Target, bacterial hydroxymethylglutaryl-CoA reductase (possibly a single domain of it): MVSIPPFLLRRLYVKGSLRRTDDGFEFQLRNQLGSGYARQMLPLKVNGKEVPLEQCSFSVDGQETPFTAVTPERPFTLALNRTTIVKVRGVPLEPGTHKVAMGFVVQGFGALSFDFTDVVS

Starting minibinder, 63 residues: NSFTPEEFRNIVFFIPPDNPEGFRIAVEELLKRGERESAEMFAKKYAKYGKEFKDIGEELLSQ

In silico complex, binder last:
């Protein structure tokens, strides 16, 4: 079992990218670390509260992949040096500081996770 | 010390030997945590992949 420390994985998050949208929020990831194939997404947590997988998706160049579409047969990868938007529906964020935790199962590494804290204005 | 040998090996497997920026990020994060001994071991491991890795390690560890 190979595990990557959360403090390193946190560098995926683009600081300052957490923002509100009409029906929820979004943030950006930029992979400058290394490649992996996520075969399953785990529910996001916002301030400790789980968000159903059905409410979350990745967007890359306008192409959306729901978290529920990530399977061992159709894995998802964050391309190196590319920005991926994570979109969350049905979870409004108040202005202020929020903690977001993200978890996923990666081939060869097992269950990985990280969290970040940022401000929404 | 909160950083184990297994965690070190996992970082080595994760950061490919053709990504100097990923290596820089890993060394920076280890140093931020006060894990200088681990950062030195990591830099020594990657120095064999090329001059750019060696230069980054020397730059960051000289601080």
């Amino acid at each position: 079992m190979v595990s990557i420390p959360p403090f390193l994985l946190r560098r995926l998050y683009v600081k300052g990218s957490l923002r509100r949208t009409d029906d929820g929020f979004e943030f950006q990831l930029r992979n400058q670390l290394g490649s992996g194939y996520a075969r399953q997404m785990l529910p996001l947590k916002v301030n400790g509260k789980e968000v159903p997988l059905e409410q979350c998706s990745f967007s890359v160049d306008g192409q959306e992949t729901p978290f529920t579409a990530v399977t061992p047969e159709r894995p998802f990868t964050l391309a190196l040096n590319r920005t991926t938007i994570v979109k969350v529906r049905g979870v409004p964020l108040e202005p202020g500081t929020h903690k977001v935790a993200m978890g996923f199962v990666v081939q060869g590494f097992g269950a990985l996770s990280f969290d970040f804290t940022d401000v929404v204005s | 010390n909160s950083f184990t040998p297994e965690e070190f090996r996992n970082i080595v497997f994760f950061i490919p030997p053709d990504n100097p920026e990923g290596f820089r990020i890993a060394v920076e994060e280890l140093l931020k945590r006060g894990e200088r001994e681990s950062a030195e071991m990591f830099a020594k491991k990657y120095a064999k992949y090329g001059k750019e890795f060696k230069d980054i390690g020397e730059e960051l560890l000289s601080q």

The site combined the target's largely nonpolar N-terminal stretch, Met1 to Leu8, with its charged Arg11, its Gln32 to Ser35 loop and the surface around its Phe109. The starting binder met it mainly through its first two helices and the loop between them. Nothing was measured in the laboratory: all structures and effects on binding were computed predictions.

The first design paired Asn10Leu with Pro16Val. In binder helix 1, Asn10 had lain against target Val2 and Ser3 and hydrogen-bonded to the Ser3 backbone, while Pro16, in the following loop, had grazed target Leu33 and Gly34. The modelled interface deteriorated, and the start remained the running best. The variant could not be placed reliably, so contacts offered no explanation.

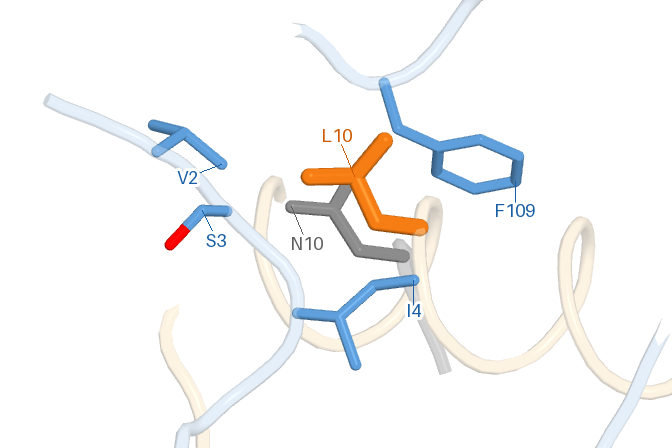
Asn10Leu beside target Val2, Ser3, Ile4 and Phe109, with the old side chain gray, the new one orange and target residues blue. In every panel, a dashed line is a polar contact in that particular model; the description keeps to bonds found in a majority of the models.

Asn10Tyr changed only the binder asparagine that bonded to target Ser3. A large deterioration of the modelled interface followed, again with no dependable binding position. The aromatic ring may have been too bulky so close to the target's backbone.

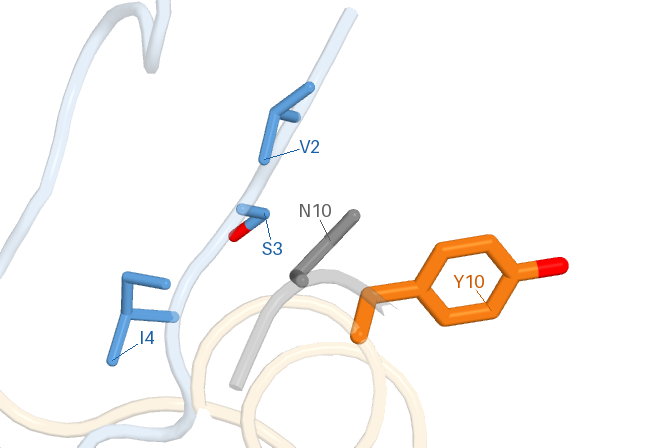
Asn10Tyr laid onto the earlier design's pose, near target Val2, Ser3 and Ile4.

Glu7Gln and Phe13Arg came together in binder helix 1, where Glu7 had touched target Pro5 and Phe13 target Val2. The modelled interface improved greatly, making this the running best. Binder Gln7 hydrogen-bonded to the backbone of target Val2, while Arg13 bonded to that of target Gly108 and leaned on target Phe109. These gains probably outweighed the loss of binder Asn10's hydrogen bond and Ile15's contact with target Leu33, though neither replacement could be credited alone.

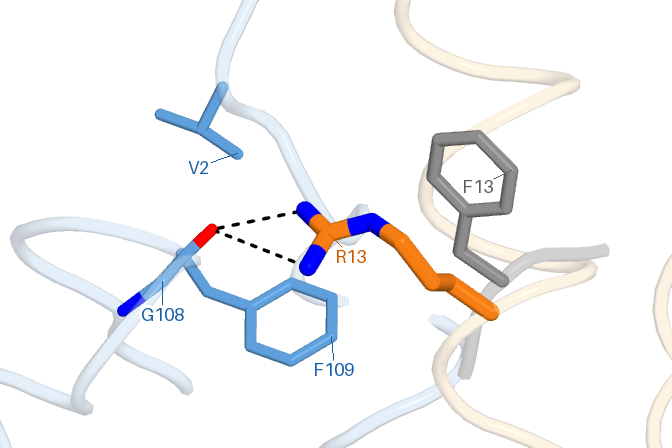
Phe13Arg with target Val2, Gly108 and Phe109.

Phe14Leu replaced a ring in binder helix 1 that had sat among target Ile4, Leu9, Leu33, Gly34, Ser35 and Phe109. This improved the modelled interface and was carried forward. The leucine reached only target Ile4, Gly34 and Phe109, but binder Asn10 regained its bond to target Ser3. A smaller hydrophobic side chain may have let the helix settle better.

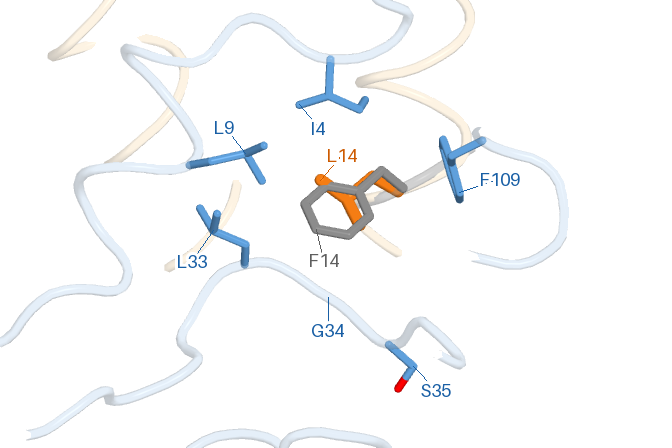
Phe14Leu among target Ile4, Leu9, Leu33, Gly34, Ser35 and Phe109.

Arg33Glu reversed the charge of a residue in binder helix 2 that had rested on target Phe7. The modelled interface improved, and the replacement was kept. The glutamate retained that contact, while binder Gln7, Leu14 and Glu29 gained contacts with target Pro5, Leu33 and Leu8, respectively. Negative charge plausibly suited the neighborhood of target Arg10 and Arg11, although no new salt bridge appeared.

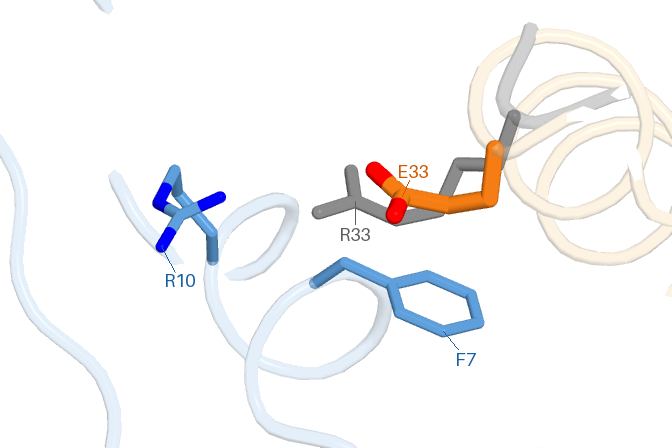
Arg33Glu near target Phe7 and Arg10.

Glu35Met altered a residue in the loop after binder helix 2 that had made no lasting contact with the target. Here the modelled interface deteriorated, so the design was dropped. The methionine reached target Phe7, but binder Phe3 lost target Pro5 and Phe7, and binder Gln7 also left that proline. Binder Met35 and Phe3 may have competed for the same space.

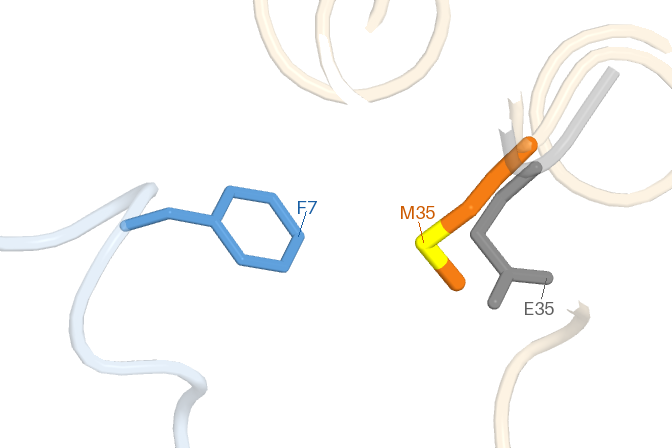
Glu35Met beside target Phe7.

Arg13Glu and Leu14Lys changed neighbors in binder helix 1. The arginine had engaged target Gly108 and Phe109, and the leucine target Ile4, Leu33, Gly34 and Phe109. The modelled interface deteriorated sharply, leaving the running best in place. No trustworthy arrangement of the complex emerged. Glutamate cannot donate arginine's hydrogen bond and lysine is costly to bury, so either could have been responsible.

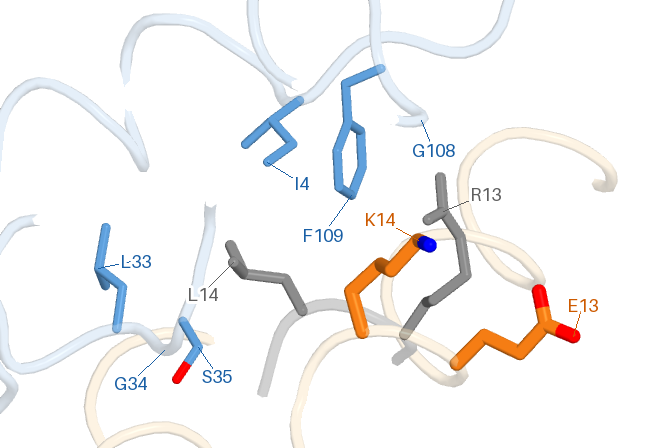
Leu14Lys and Arg13Glu with target Ile4, Leu33, Gly34, Ser35, Gly108 and Phe109.

Leu14Glu replaced only that binder leucine, in its seat between target Ile4, Leu33, Gly34 and Phe109. The modelled interface again deteriorated greatly. The binder's placement was uncertain, but a likely cause was the cost of stripping water from a charge in nonpolar surroundings.

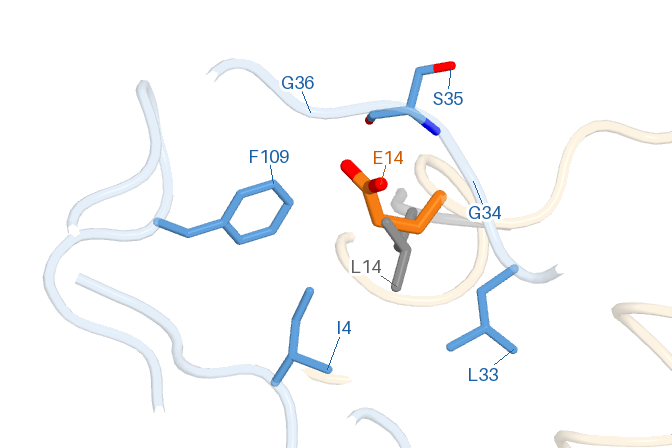
Leu14Glu near target Ile4, Leu33 to Gly36, and Phe109.

Phe3Ile was combined with Glu35Met. In the binder's N-terminal loop, Phe3 had lain on target Pro5 and Phe7, whereas binder Glu35 had no regular partner on the target. The pair improved the modelled interface and became the running best. Binder Ile3 only brushed those two target residues, and Met35 settled on target Phe7. Binder Leu14 lost target Leu33, and binder Glu21 and Gly22 lost their contact and backbone hydrogen bond, respectively, with target Gln32. Since the methionine alone had been unfavorable, the smaller residue at position 3 probably made room for it. Phe3Ile was not tried alone.

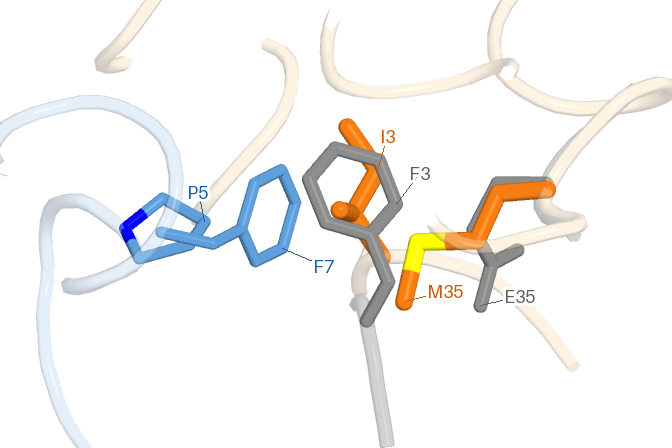
Phe3Ile and Glu35Met with target Pro5 and Phe7.

Leu14Ser put a small polar residue where the binder's leucine had touched target Ile4, Gly34 and Phe109. The modelled interface deteriorated, and leucine stayed. Serine kept only target Phe109 of those partners and formed a backbone-to-backbone hydrogen bond with target Ser35, while binder Asn10 lost its bond to target Ser3. The new bond apparently did not make up for these losses.

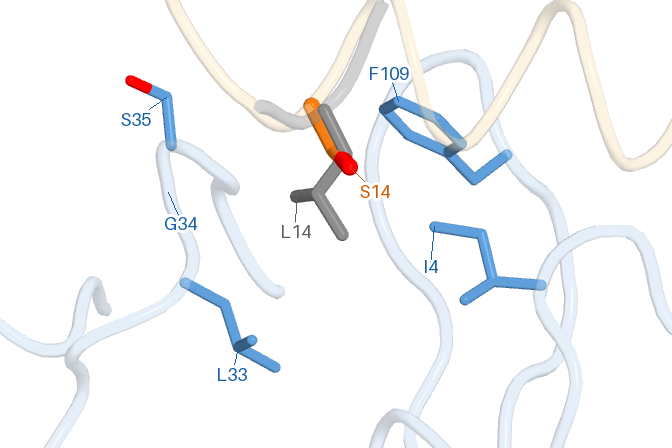
Leu14Ser among target Ile4, Leu33, Gly34, Ser35 and Phe109.

The next design carried Pro16Asp and Ala26Leu. Binder Pro16 had skimmed target Leu33 and Gly34, and Ala26, in helix 2, had just reached target Leu8. The modelled interface was essentially unchanged, and neither replacement was kept. The aspartate found no stable partner, while the leucine pressed on target Leu8. Binder Leu14 and Asn19 gained target Leu33 and Leu80, respectively, but binder Thr4 lost target Met1, so gains and losses may have cancelled.

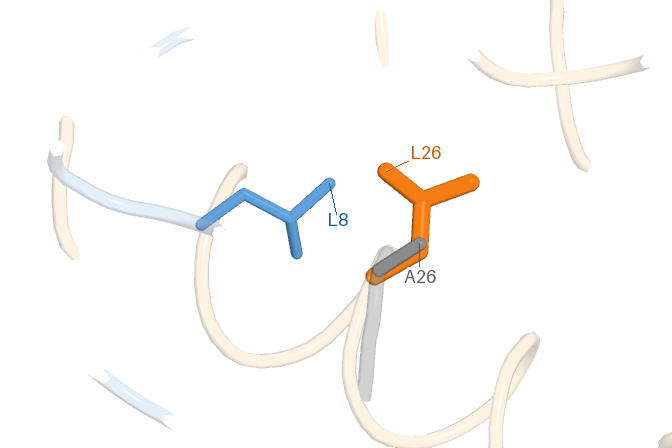
Ala26Leu beside target Leu8.

Ile15Phe enlarged a loop residue just after binder helix 1 that had made only glancing contact with target Leu33. It caused a large deterioration of the modelled interface and was discarded. The ring lay against target Leu8 and Leu33, and binder Thr4 lost target Met1. These contacts did not explain so large an effect, though the ring may have crowded the interface.

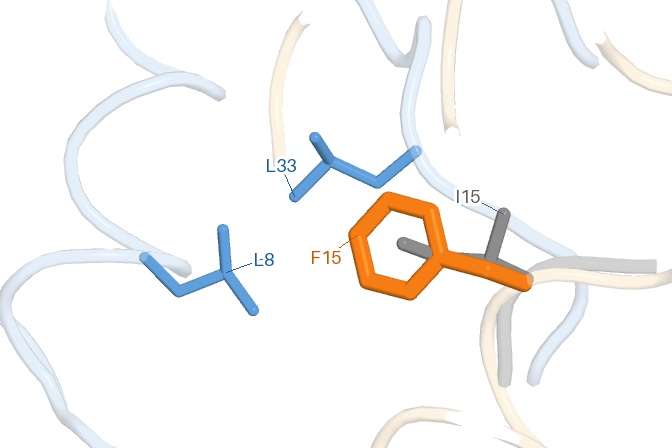
Ile15Phe with target Leu8 and Leu33.

Asn10Leu returned, now with Pro16Trp. Binder Asn10 had bonded to target Ser3 and touched target Phe109, with Pro16 at the fringe of target Leu33 and Gly34. The modelled interface held about level, and the running best stood. The leucine lay along target Val2, Ser3 and Ile4, while the tryptophan made no persistent contact. Binder Glu6 gained target Val2 and Leu14 gained target Leu33, but binder Thr4's contact and Gln7's hydrogen bond disappeared. Nonpolar contact may have offset lost hydrogen bonds. The earlier Asn10Leu design differed in both background and position 16, and either could explain the contrast.

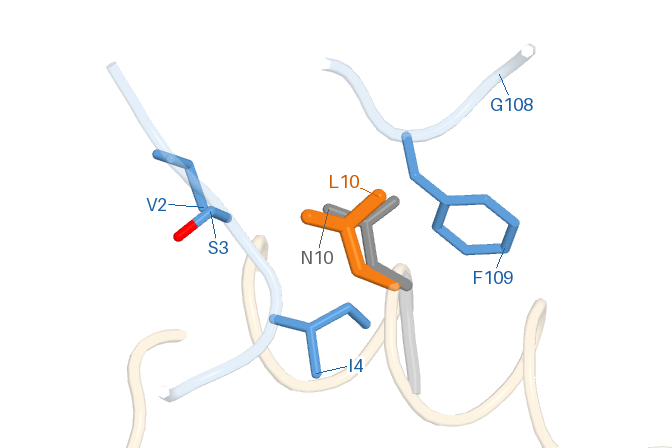
Asn10Leu with target Val2, Ser3, Ile4, Gly108 and Phe109.

Ile3Ala shortened the binder side chain that had lightly touched target Pro5 and Phe7. The modelled interface deteriorated, so isoleucine was retained. Alanine had no consistent contact, and binder Thr4, Gln7 and Leu14 lost their links to target Met1, Val2 and Phe109, respectively. Binder Glu6 picked up target Met1, and binder Leu14 and Ile15 target Leu33. Some bulk at position 3 may have helped align helix 1.

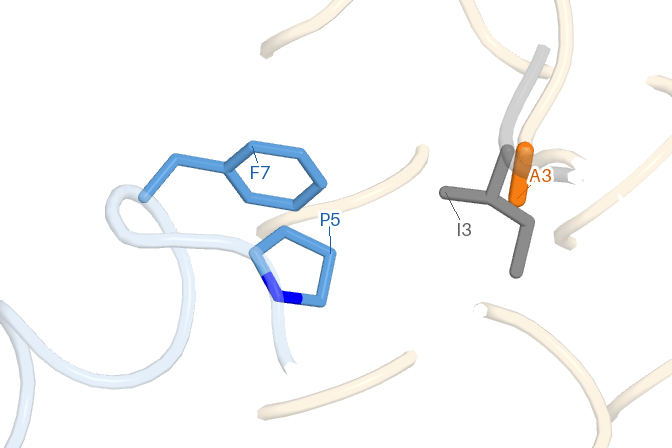
Ile3Ala near target Pro5 and Phe7.

Ile25Asp placed an acid in binder helix 2, where isoleucine had nestled against target Arg11, Gln32 and Leu33. The modelled interface deteriorated severely, and the design was set aside. The aspartate formed a salt bridge with target Arg11 but gave up the other two partners, and binder Leu14 lost target Ile4. A charge pair seemingly could not replace hydrophobic coverage of the target's loop.

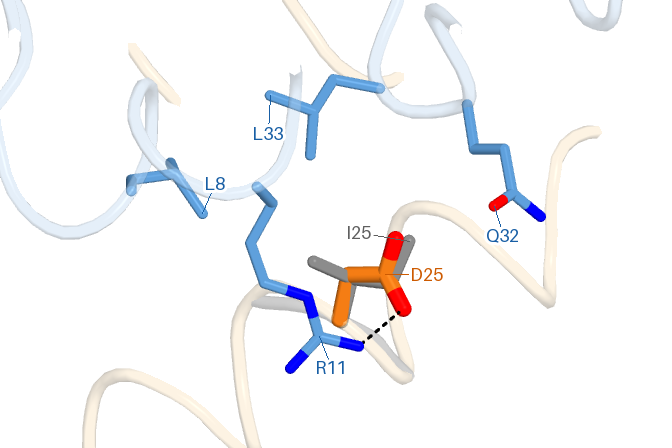
Ile25Asp among target Leu8, Arg11, Gln32 and Leu33.

Ala47Ser changed a residue in binder helix 3 that had no sustained contact with the target. The modelled interface stayed much the same, and alanine was kept. Serine likewise made no regular contact, presumably being too far from the site to matter.

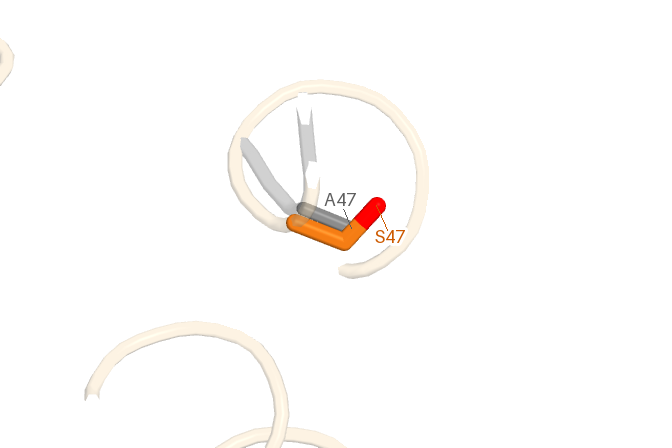
Ala47Ser, with no target residue close enough to be drawn.

The best design overall carried Phe3Ile, Glu7Gln, Phe13Arg, Phe14Leu, Arg33Glu and Glu35Met. Its modelled interface was greatly improved over the start and was predicted with confidence.

Its sequence: NSITPEQFRNIVRLIPPDNPEGFRIAVEELLKEGMRESAEMFAKKYAKYGKEFKDIGEELLSQ

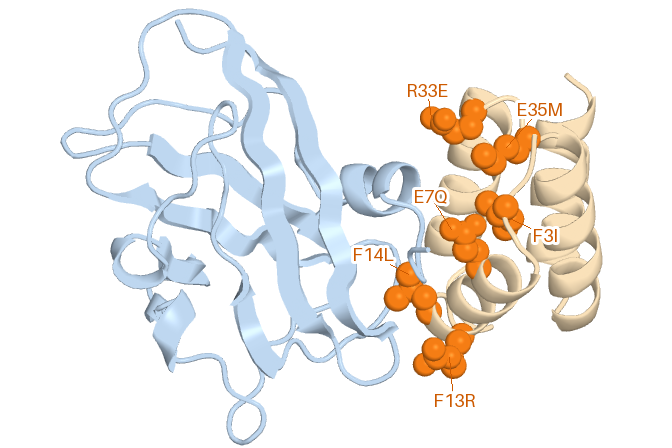
The whole final complex, with the target pale blue, the binder pale orange and side chains that differ from the start as orange spheres.

Against this target, the predictions favored medium-sized hydrophobic side chains at the center: binder Leu14 against target Ile4, Gly34 and Phe109, and binder Ile25 against target Arg11, Gln32 and Leu33. Binder Ile11, never varied, covered target Pro5 and Leu8. Around these, the favored design offered hydrogen bonds to the target's backbone from Gln7, Asn10, Arg13 and Asn19, although leucine at position 10 was tolerated in one pairing. Helix 2 did best with an acidic face, where binder Glu28 and Glu29 formed salt bridges with target Arg11 and glutamate was preferred to arginine at position 33. Target Phe7 was covered by binder Glu29, Leu30, Glu33 and Met35, the methionine faring better with isoleucine at position 3 than with phenylalanine or alanine. The predictions disfavored aromatic rings at binder positions 10, 14 and 15, a charged or small polar residue at 14, and aspartate at 25, even where these offered additional contacts.